Nanobody mutations against an NTP pyrophosphatase from Xanthomonadaceae

The target is an NTP pyrophosphatase from Xanthomonadaceae, an enzyme that clears non-canonical nucleotides from the cell; the chain used here may be one domain of it. The binder is a nanobody of 114 residues, with residues counted straight along each chain rather than by an antibody scheme. Every structure and binding outcome below is computed; none has been measured in a laboratory.

Target sequence: MINSRSSINELQEYVAATEKERNFADQSAIEKCLLLGEEVGELFKAVRRTSGLAVDPNSKATEVGSELADVLNYILAIANRYQIDLCAEFVAKERINSGRNWISNAAQ
Starting nanobody: QVQLVESGGGLVQAGGSLRLSCAASGSIDNFLLLGWYRQAPGKQRELVAAIGMFGTIIYADSVKGRFTLSRDNAKNTVYLQMNSLKPEDTAVYYCNVLRLRDYWGQGTQVTVSS

Structure prediction before any mutation:
């Protein structure tokens, strides 16, 4: 069971279970990468449409949010295929980034 | 290549208890899902209980509060403790490990008499 307070780890477990129920567990990481690429294209299209056709900002935010959720689903599915703890990887990477001296910040 | 061997099934009176065991031929520390499914005659195989790779345990609504999933890392064994058994729990119970592919045991019959 997931809800709006679910952790990234819980979402990874949920995606593994739902892919098994839907018979997608056999799709390779390469196939998921292709599908992720297609979904990122859909996200870019949603963002561009809000820039060019915006009449109702609430409708546009929901649409972008839906595409973001789909992108996240594919990222979680890829992480599962390598049995990567995505949250731990994010934390480890941000610790490295925090130690860097960013040139643009130093110039200001 | 993991072999799964179930044991502990049998005939039991309604209200009784059984403990199912699933011994794996290799380590079961590395999985996406690990647990139990069941199939009654004429029905589809359904999830009973599973543990995810980070330790979250999922139970079917029909068994929540009565069944407990556990494991023994030293013995590469997963258990299903079934309490307060009902006739509708009658089914073949299957051990399952999901990694890059599914591995299934051959199943063990559980029959609950009224």
């Amino acid at each position: 069971m997931i809800n709006s307070r679910s952790s990234i780890n819980e979402l990874q477990e949920y995606v593994a279970a739902t892919e098994k129920e839907r018979n997608f567990a056999d799709q390779s990481a390469i196939e998921k990468c292709l599908l992720l690429g297609e979904e990122v294209g859909e996200l870019f299209k949603a963002v561009r449409r809000t820039s060019g056709l915006a009449v109702d900002p609430n409708s546009k935010a929901t649409e972008v949010g839906s595409e973001l959720a789909d992108v996240l689903n594919y990222i979680l599915a890829i992480a599962n295929r390598y049995q990567i703890d995505l949250c731990a990887e994010f934390v480890a990477k941000e610790r490295i980034n925090s130690g860097r001296n960013w040139i643009s910040n130093a110039a200001q | 290549q993991v072999q799964l061997v179930e044991s502990g099934g049998g005939l039991v009176q309604a209200g009784g208890s059984l403990r199912l065991s699933c011994a794996a031929s290799g380590s079961i520390d590395n999985f996406l899902l690990l647990g139990w499914y069941r199939q009654a005659p004429g029905k589809q195989r359904e999830l009973v209980a599973a543990i995810g790779m980070f330790g979250t345990i999922i139970y079917a609504d029909s068994v929540k509060g009565r069944f407990t999933l556990s494991r023994d890392n030293a013995k590469n064994t997963v258990y299903l403790q079934m309490n307060s058994l009902k006739p509708e729990d009658t089914a073949v119970y299957y051990c399952n490990v999901l990694r890059l592919r599914d591995y299934w045991g051959q199943g063990t019959q559980v029959t609950v008499s009224s």

How does the starting design sit on the enzyme? The model cannot say with confidence, so none of its contacts can be relied on. Its three binding loops are CDR1 (around residues 26 to 33), CDR2 (around 51 to 58) and CDR3 (around 96 to 104). Each candidate below changes one or two residues of the current lead, which at first is this starting design.

1. Relative to the current lead, is the p.Phe31Ala candidate a tighter or a looser binder of the target? Neither; the predicted affinity matches. Residue 31 is in CDR1. The lead's pose is too uncertain to show what Phe31 does, and Ala31 settles into no lasting contact with the enzyme. The mutation trades a large aromatic side chain for a very small one, but the contacts offer no explanation for the result. The starting design remains the lead.

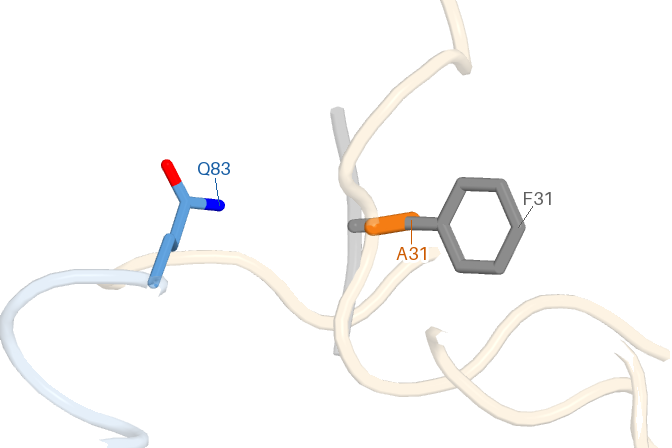
Close-up of p.Phe31Ala, with the old side chain in gray, the new one in orange and the target's Gln83 in blue. Dashes in these pictures mark polar contacts in a single prediction; the text counts only contacts that most of the models share.

2. Does p.Asn30Arg + p.Ile58Met make this nanobody a better binder? Yes, it is predicted to. Residue 30 is in CDR1 and residue 58 in CDR2; neither original side chain could be placed reliably. In the new model, Arg30 hydrogen-bonds to the target's Gln83, while Met58 rests against the target's Met1. A long polar side chain meeting a polar partner, and one greasy side chain meeting another, plausibly help, but the two changes came together and cannot be credited separately. Both are carried forward in the new lead.

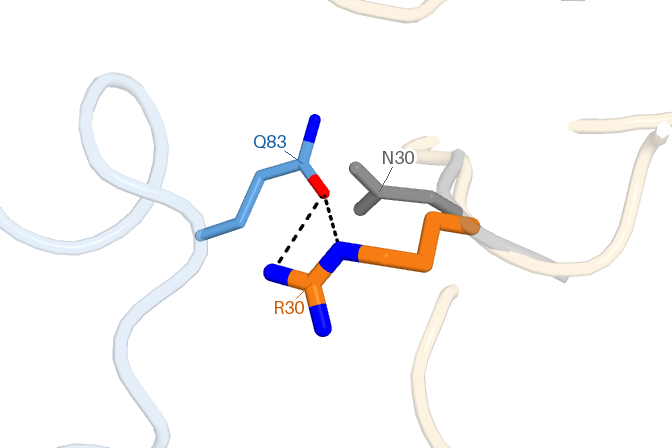
Close-up of p.Asn30Arg beside the target's Gln83.

3. Is binding to the target lower or higher after p.Phe31Thr + p.Gly55Pro? Much lower, by prediction. In the lead, the binder's Phe31 only grazes the target's Gln83, whereas Gly55, in CDR2, makes a backbone hydrogen bond to the target's Glu13. With both mutations, the model no longer finds a reliable pose. Proline is rigid and lacks the backbone hydrogen that other residues carry, so it may disturb this loop, though the pair does not show which change does the harm. The lead stays as it was.

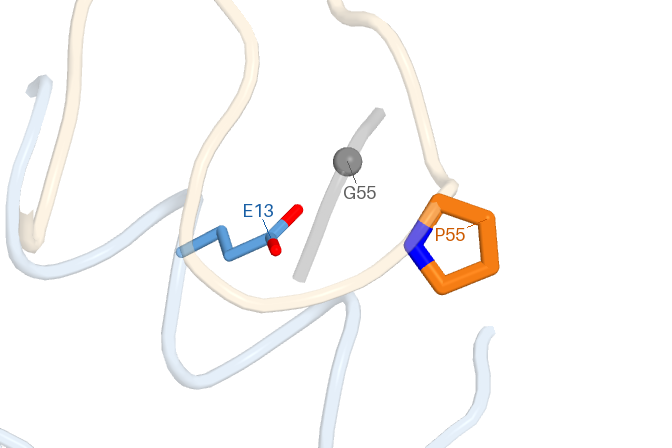
Close-up of p.Gly55Pro beside the target's Glu13.

4. Relative to the current lead, is the p.Asp29Ser candidate tighter or looser? Neither; the two are predicted to bind about equally well. Residue 29 is in CDR1, and it has no lasting contact with the enzyme either as Asp or as Ser. The mutation removes a negative charge, but at a position that does not engage the target, which probably explains why little changes. The lead is kept.

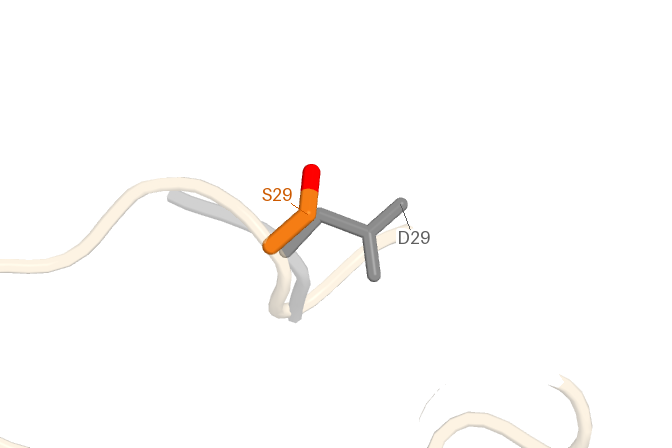
Close-up of p.Asp29Ser, where no target residue is close enough to be drawn.

5. Does p.Thr56Asn make the nanobody a better binder? No, it is predicted to be no different. Thr56, in CDR2, hydrogen-bonds to the target's Glu13 through both its backbone and its side chain. Asn56 keeps both bonds and also lies against Glu13. Elsewhere, the binder's Leu33 gains contact with the target's Ala16, and Met58 with Glu13. Threonine and asparagine are both small, polar and able to hydrogen-bond, so they may serve equally well here; the added contacts bring no predicted gain. Thr56 stays in the lead.

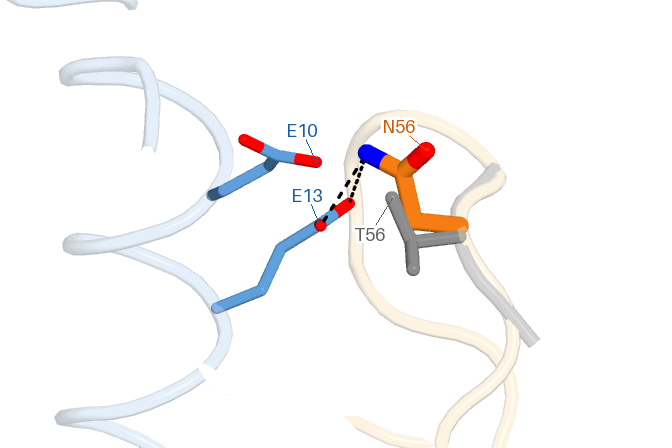
Close-up of p.Thr56Asn beside the target's Glu10 and Glu13.

6. Is binding lower or higher after p.Asp102Pro? Far lower, according to the prediction. Asp102 is in CDR3, where its negative charge forms a salt bridge with the target's positively charged Lys20. Pro102 has no charge to offer, and the candidate has no dependable pose. Losing that charge pairing is a likely part of the damage, although proline's stiffness could also matter. The lead keeps Asp102.

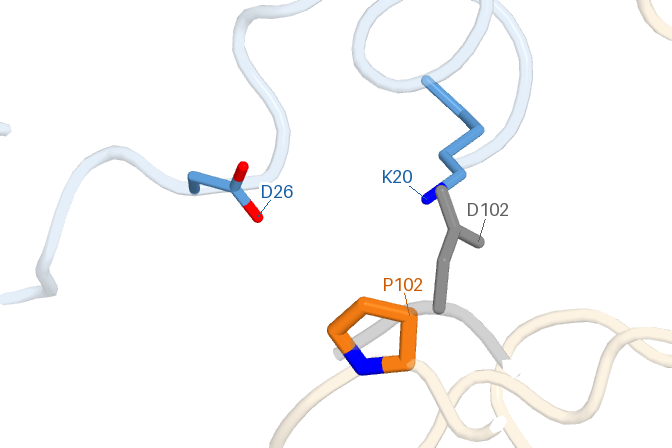
Close-up of p.Asp102Pro beside the target's Lys20 and Asp26.

7. Relative to the current lead, does p.Phe54Asp + p.Thr56Gly bind more tightly or more loosely? Much more loosely, by prediction. Both residues are in CDR2. Phe54 lies against the target's Asn9, Gln12, Glu13 and Asp85 and adds a backbone hydrogen bond to Glu13; Thr56 bonds to Glu13 through backbone and side chain. The double mutant loses any reliable pose. Asp54 would bring a negative charge towards the acidic Glu13 and Asp85, and Gly56 has no side chain to bond with. Either could hurt, and the pair does not separate them. The lead is unchanged.

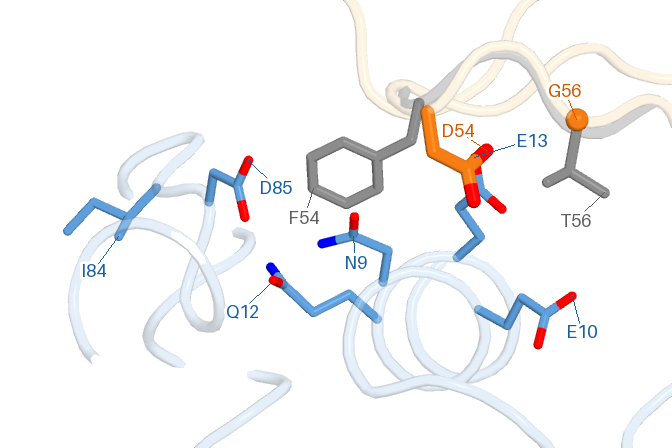
Close-up of p.Phe54Asp + p.Thr56Gly, laid onto the earlier design's pose, with target residues including Glu13 and Asp85.

8. Does p.Arg30Lys improve the nanobody as a binder? No; its predicted binding is essentially the same. Arg30, one of the CDR1 changes already carried in the lead, hydrogen-bonds to the target's Gln83. Lys30 has only a marginal contact with that residue. Both side chains are long and positively charged, and the level result suggests that this hydrogen bond contributes little by itself. Arg30 is retained.

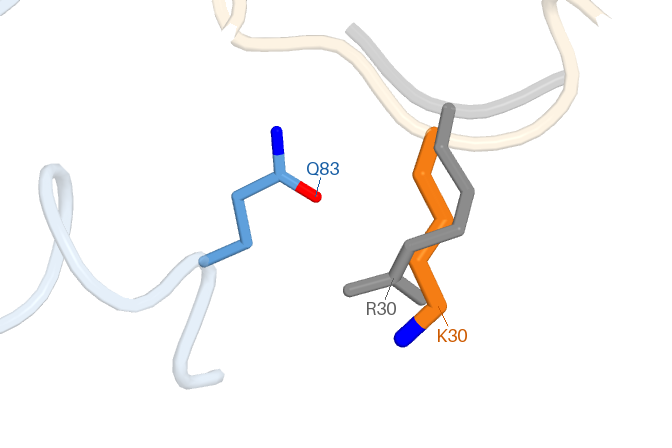
Close-up of p.Arg30Lys beside the target's Gln83.

9. Is binding lower or higher after p.Leu32Asp? Far lower, the model predicts. Leu32 is in CDR1 and nestles against the target's Asn80. With Asp32, no pose can be trusted. The mutation replaces a greasy side chain with a charged one, and a charge buried without a partner is usually costly, which may be what happens here. The lead keeps Leu32.

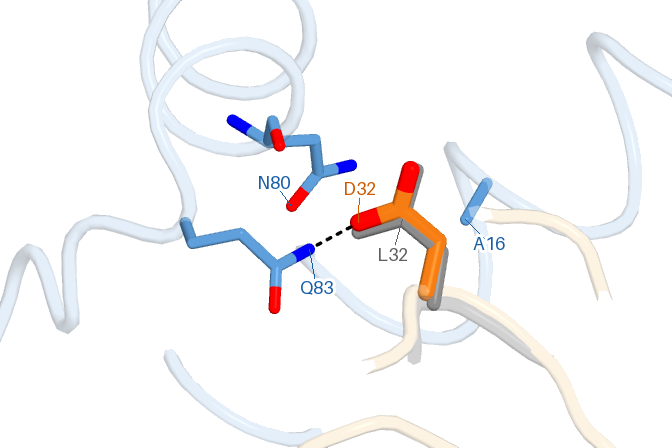
Close-up of p.Leu32Asp beside the target's Ala16, Asn80 and Gln83.

10. Relative to the current lead, is the p.Met53His candidate a tighter or a looser binder? Much looser, by prediction. Met53 is in CDR2 and lies against the target's Gln83; once it becomes His53, the pose is no longer reliable. Histidine is more polar than methionine and differently shaped, so it may fit this spot poorly. Still, the loss of one contact does not fully account for so large a drop. The lead stays with Met53.

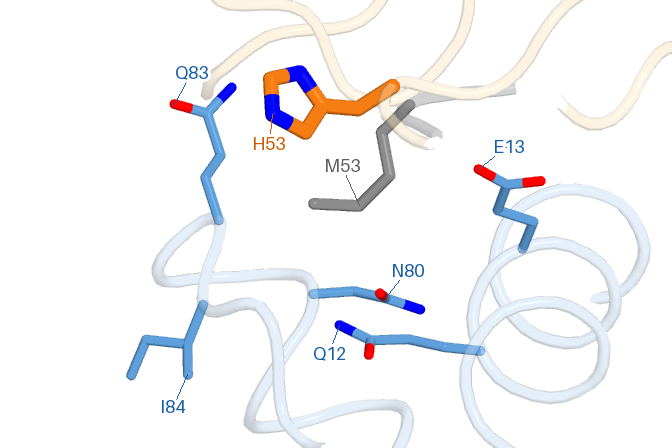
Close-up of p.Met53His, with target residues including Glu13 and Gln83.

11. Does p.Leu98Asp + p.Arg101Gly make a better binder? Yes, by prediction. Both residues are in CDR3. Leu98 lies against the target's Lys20; Asp98 keeps that contact and adds a salt bridge. Residue 101 has no lasting contact before or after. Elsewhere, the binder's Leu32 reaches the target's Ala16, and Tyr37 bonds to the backbone of Ala17 and touches Glu21, while Arg30 loses its bond to Gln83. Pairing a negative charge with Lys20 is a sensible reason for the gain, but removing Arg101 could also contribute. Both mutations join Arg30 and Met58 in the new lead.

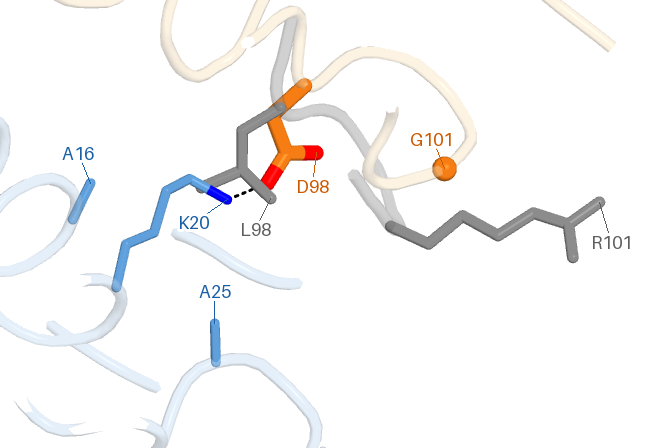
Close-up of p.Leu98Asp + p.Arg101Gly beside the target's Ala16, Lys20 and Ala25.

12. Is binding lower or higher after p.Leu33Gln + p.Gly52Asp? Far lower, in the prediction. Leu33, in CDR1, packs against the target's Ala17 and Lys20; Gly52, in CDR2, makes only slight contact with Glu13. The double mutant has no reliable pose. Gln33 puts a polar group where a greasy one sat, and Asp52 sets a negative charge near the negative Glu13. Both are plausible faults, and this candidate cannot rank them. The lead is kept.

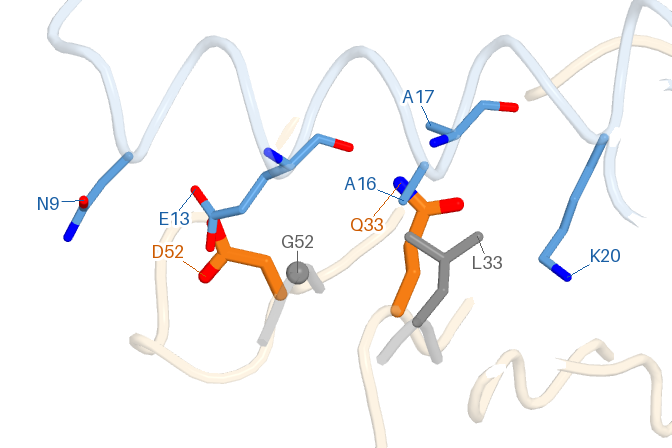
Close-up of p.Leu33Gln + p.Gly52Asp, laid onto the earlier design's pose, with target residues including Glu13, Ala17 and Lys20.

13. Relative to the current lead, is p.Asn96Ala tighter or looser? Looser, by prediction. Residue 96 is in CDR3, and both Asn96 and Ala96 lie against the target's Lys20. The differences are elsewhere: the binder's Leu47 loses its contact with the target's Glu21, and Asp98 loses its salt bridge with Lys20. The smaller, nonpolar alanine may support the neighboring contacts less well. Asn96 stays in the lead.

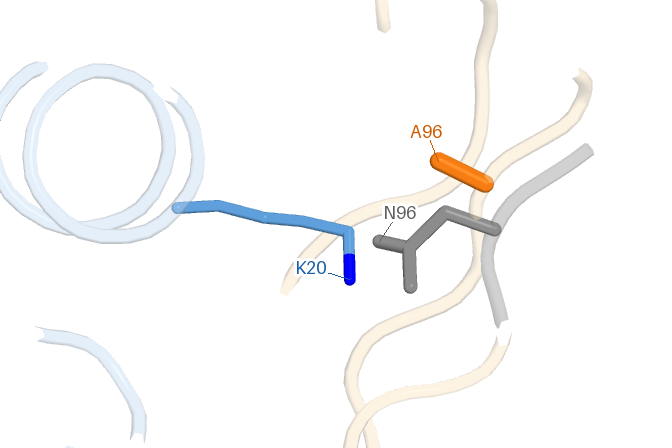
Close-up of p.Asn96Ala beside the target's Lys20.

14. Does p.Leu33Gln + p.Met58Lys make the nanobody a better binder? No, a much worse one, by prediction. Leu33 packs against the target's Ala17 and Lys20, and Met58, in CDR2, against Met1, Glu13 and Ala17. Neither replacement has a dependable placement. Both mutations swap a greasy side chain for a polar or charged one, which probably suits these contacts less well. Leu33Gln has now appeared in two failing pairs, but never alone, so its own share remains unknown. The lead does not change.

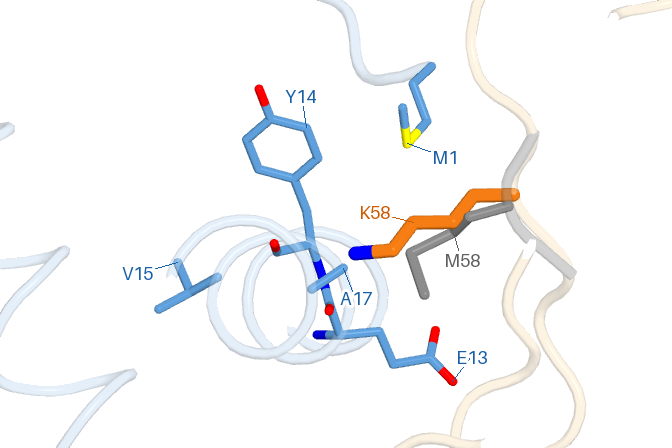
Close-up of p.Met58Lys, laid onto the earlier design's pose, with target residues including Met1, Glu13 and Ala17.

15. Is binding lower or higher after p.Phe31Ala, now made in the current lead? Higher, by prediction. Phe31 and Ala31 alike make only a marginal contact with the target's Gln83, but with Ala31 in place the neighboring Arg30 gains a backbone hydrogen bond to Gln83. A smaller side chain may let CDR1 settle more favorably. The same mutation made no difference in the starting design, so its value seems to depend on the surrounding sequence. Ala31 is carried into the new lead.

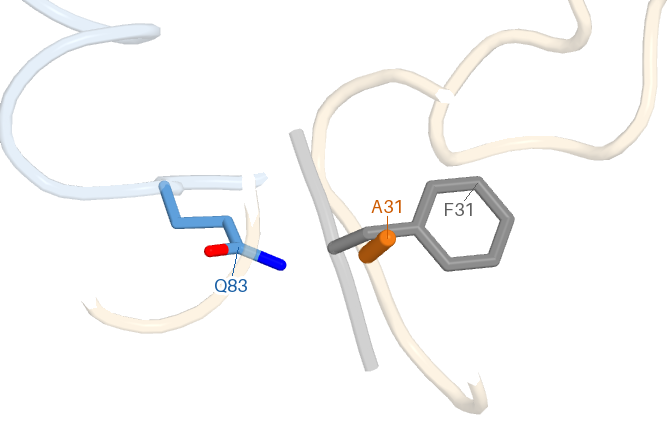
Close-up of p.Phe31Ala in the later lead, beside the target's Gln83.

16. Relative to the current lead, is the p.Asp98Asn candidate a tighter or a looser binder? Looser, by prediction. Asp98, in CDR3, both touches the target's Lys20 and forms a salt bridge with it. Asn98 keeps the touch but loses the salt bridge. The two side chains are nearly the same size, so the missing negative charge is the likeliest reason. The lead keeps Asp98.

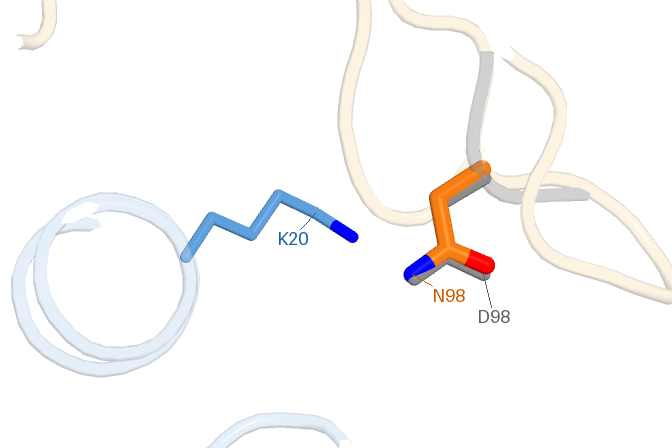
Close-up of p.Asp98Asn beside the target's Lys20.

Which design comes out best? It is the one carrying p.Asn30Arg, p.Phe31Ala, p.Ile58Met, p.Leu98Asp and p.Arg101Gly, predicted to bind far better than the starting design. Its modelled interface earns moderate confidence, not certainty.

Final nanobody: QVQLVESGGGLVQAGGSLRLSCAASGSIDRALLLGWYRQAPGKQRELVAAIGMFGTIMYADSVKGRFTLSRDNAKNTVYLQMNSLKPEDTAVYYCNVDRLGDYWGQGTQVTVSS

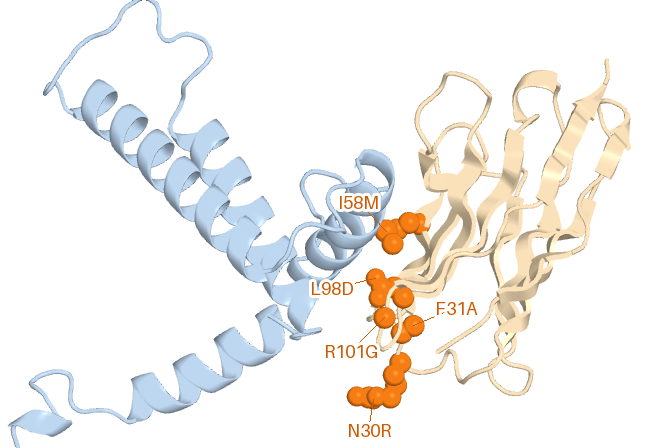
The whole final complex, with the target in pale blue, the binder in pale orange and the side chains that differ from the start shown as orange spheres.

What does this target want from a binder? The predictions favor a negative charge in CDR3 facing the target's Lys20. Asp98 is the clearest case, since changing it to asparagine alone weakens predicted binding; Asp102 also pairs with Lys20, and proline is badly tolerated there. Asp102 lies near the target's acidic Asp26, however, so more negative charge nearby could be unwelcome. Asn96 is worth keeping too.

In CDR1, the predictions favor a greasy residue at 32, where aspartate fails alone. Leucine at 33 looks similar, though glutamine was tried there only alongside other changes. Position 31 does well with a small alanine in the later lead, while position 30 accepts arginine or lysine.

CDR2 meets the target's Glu13. Methionine suits position 53 and histidine does not. Large, greasy Phe54 and Met58 appear to suit their places, and a polar, hydrogen-bonding residue fits at 56, where threonine and asparagine do equally well. Gly55 offers a backbone bond to Glu13, so proline there is a risk. The evidence at 54, 55 and 58 comes from paired mutations and is less firm.

What is best avoided? Negative charge beside Glu13 and Asp85, polar replacements among the greasy contacts, and proline in the contacting loops. Framework residues Tyr37, Arg45 and Leu47 also touch the enzyme in the final model; they were never varied, so keeping them is the cautious choice.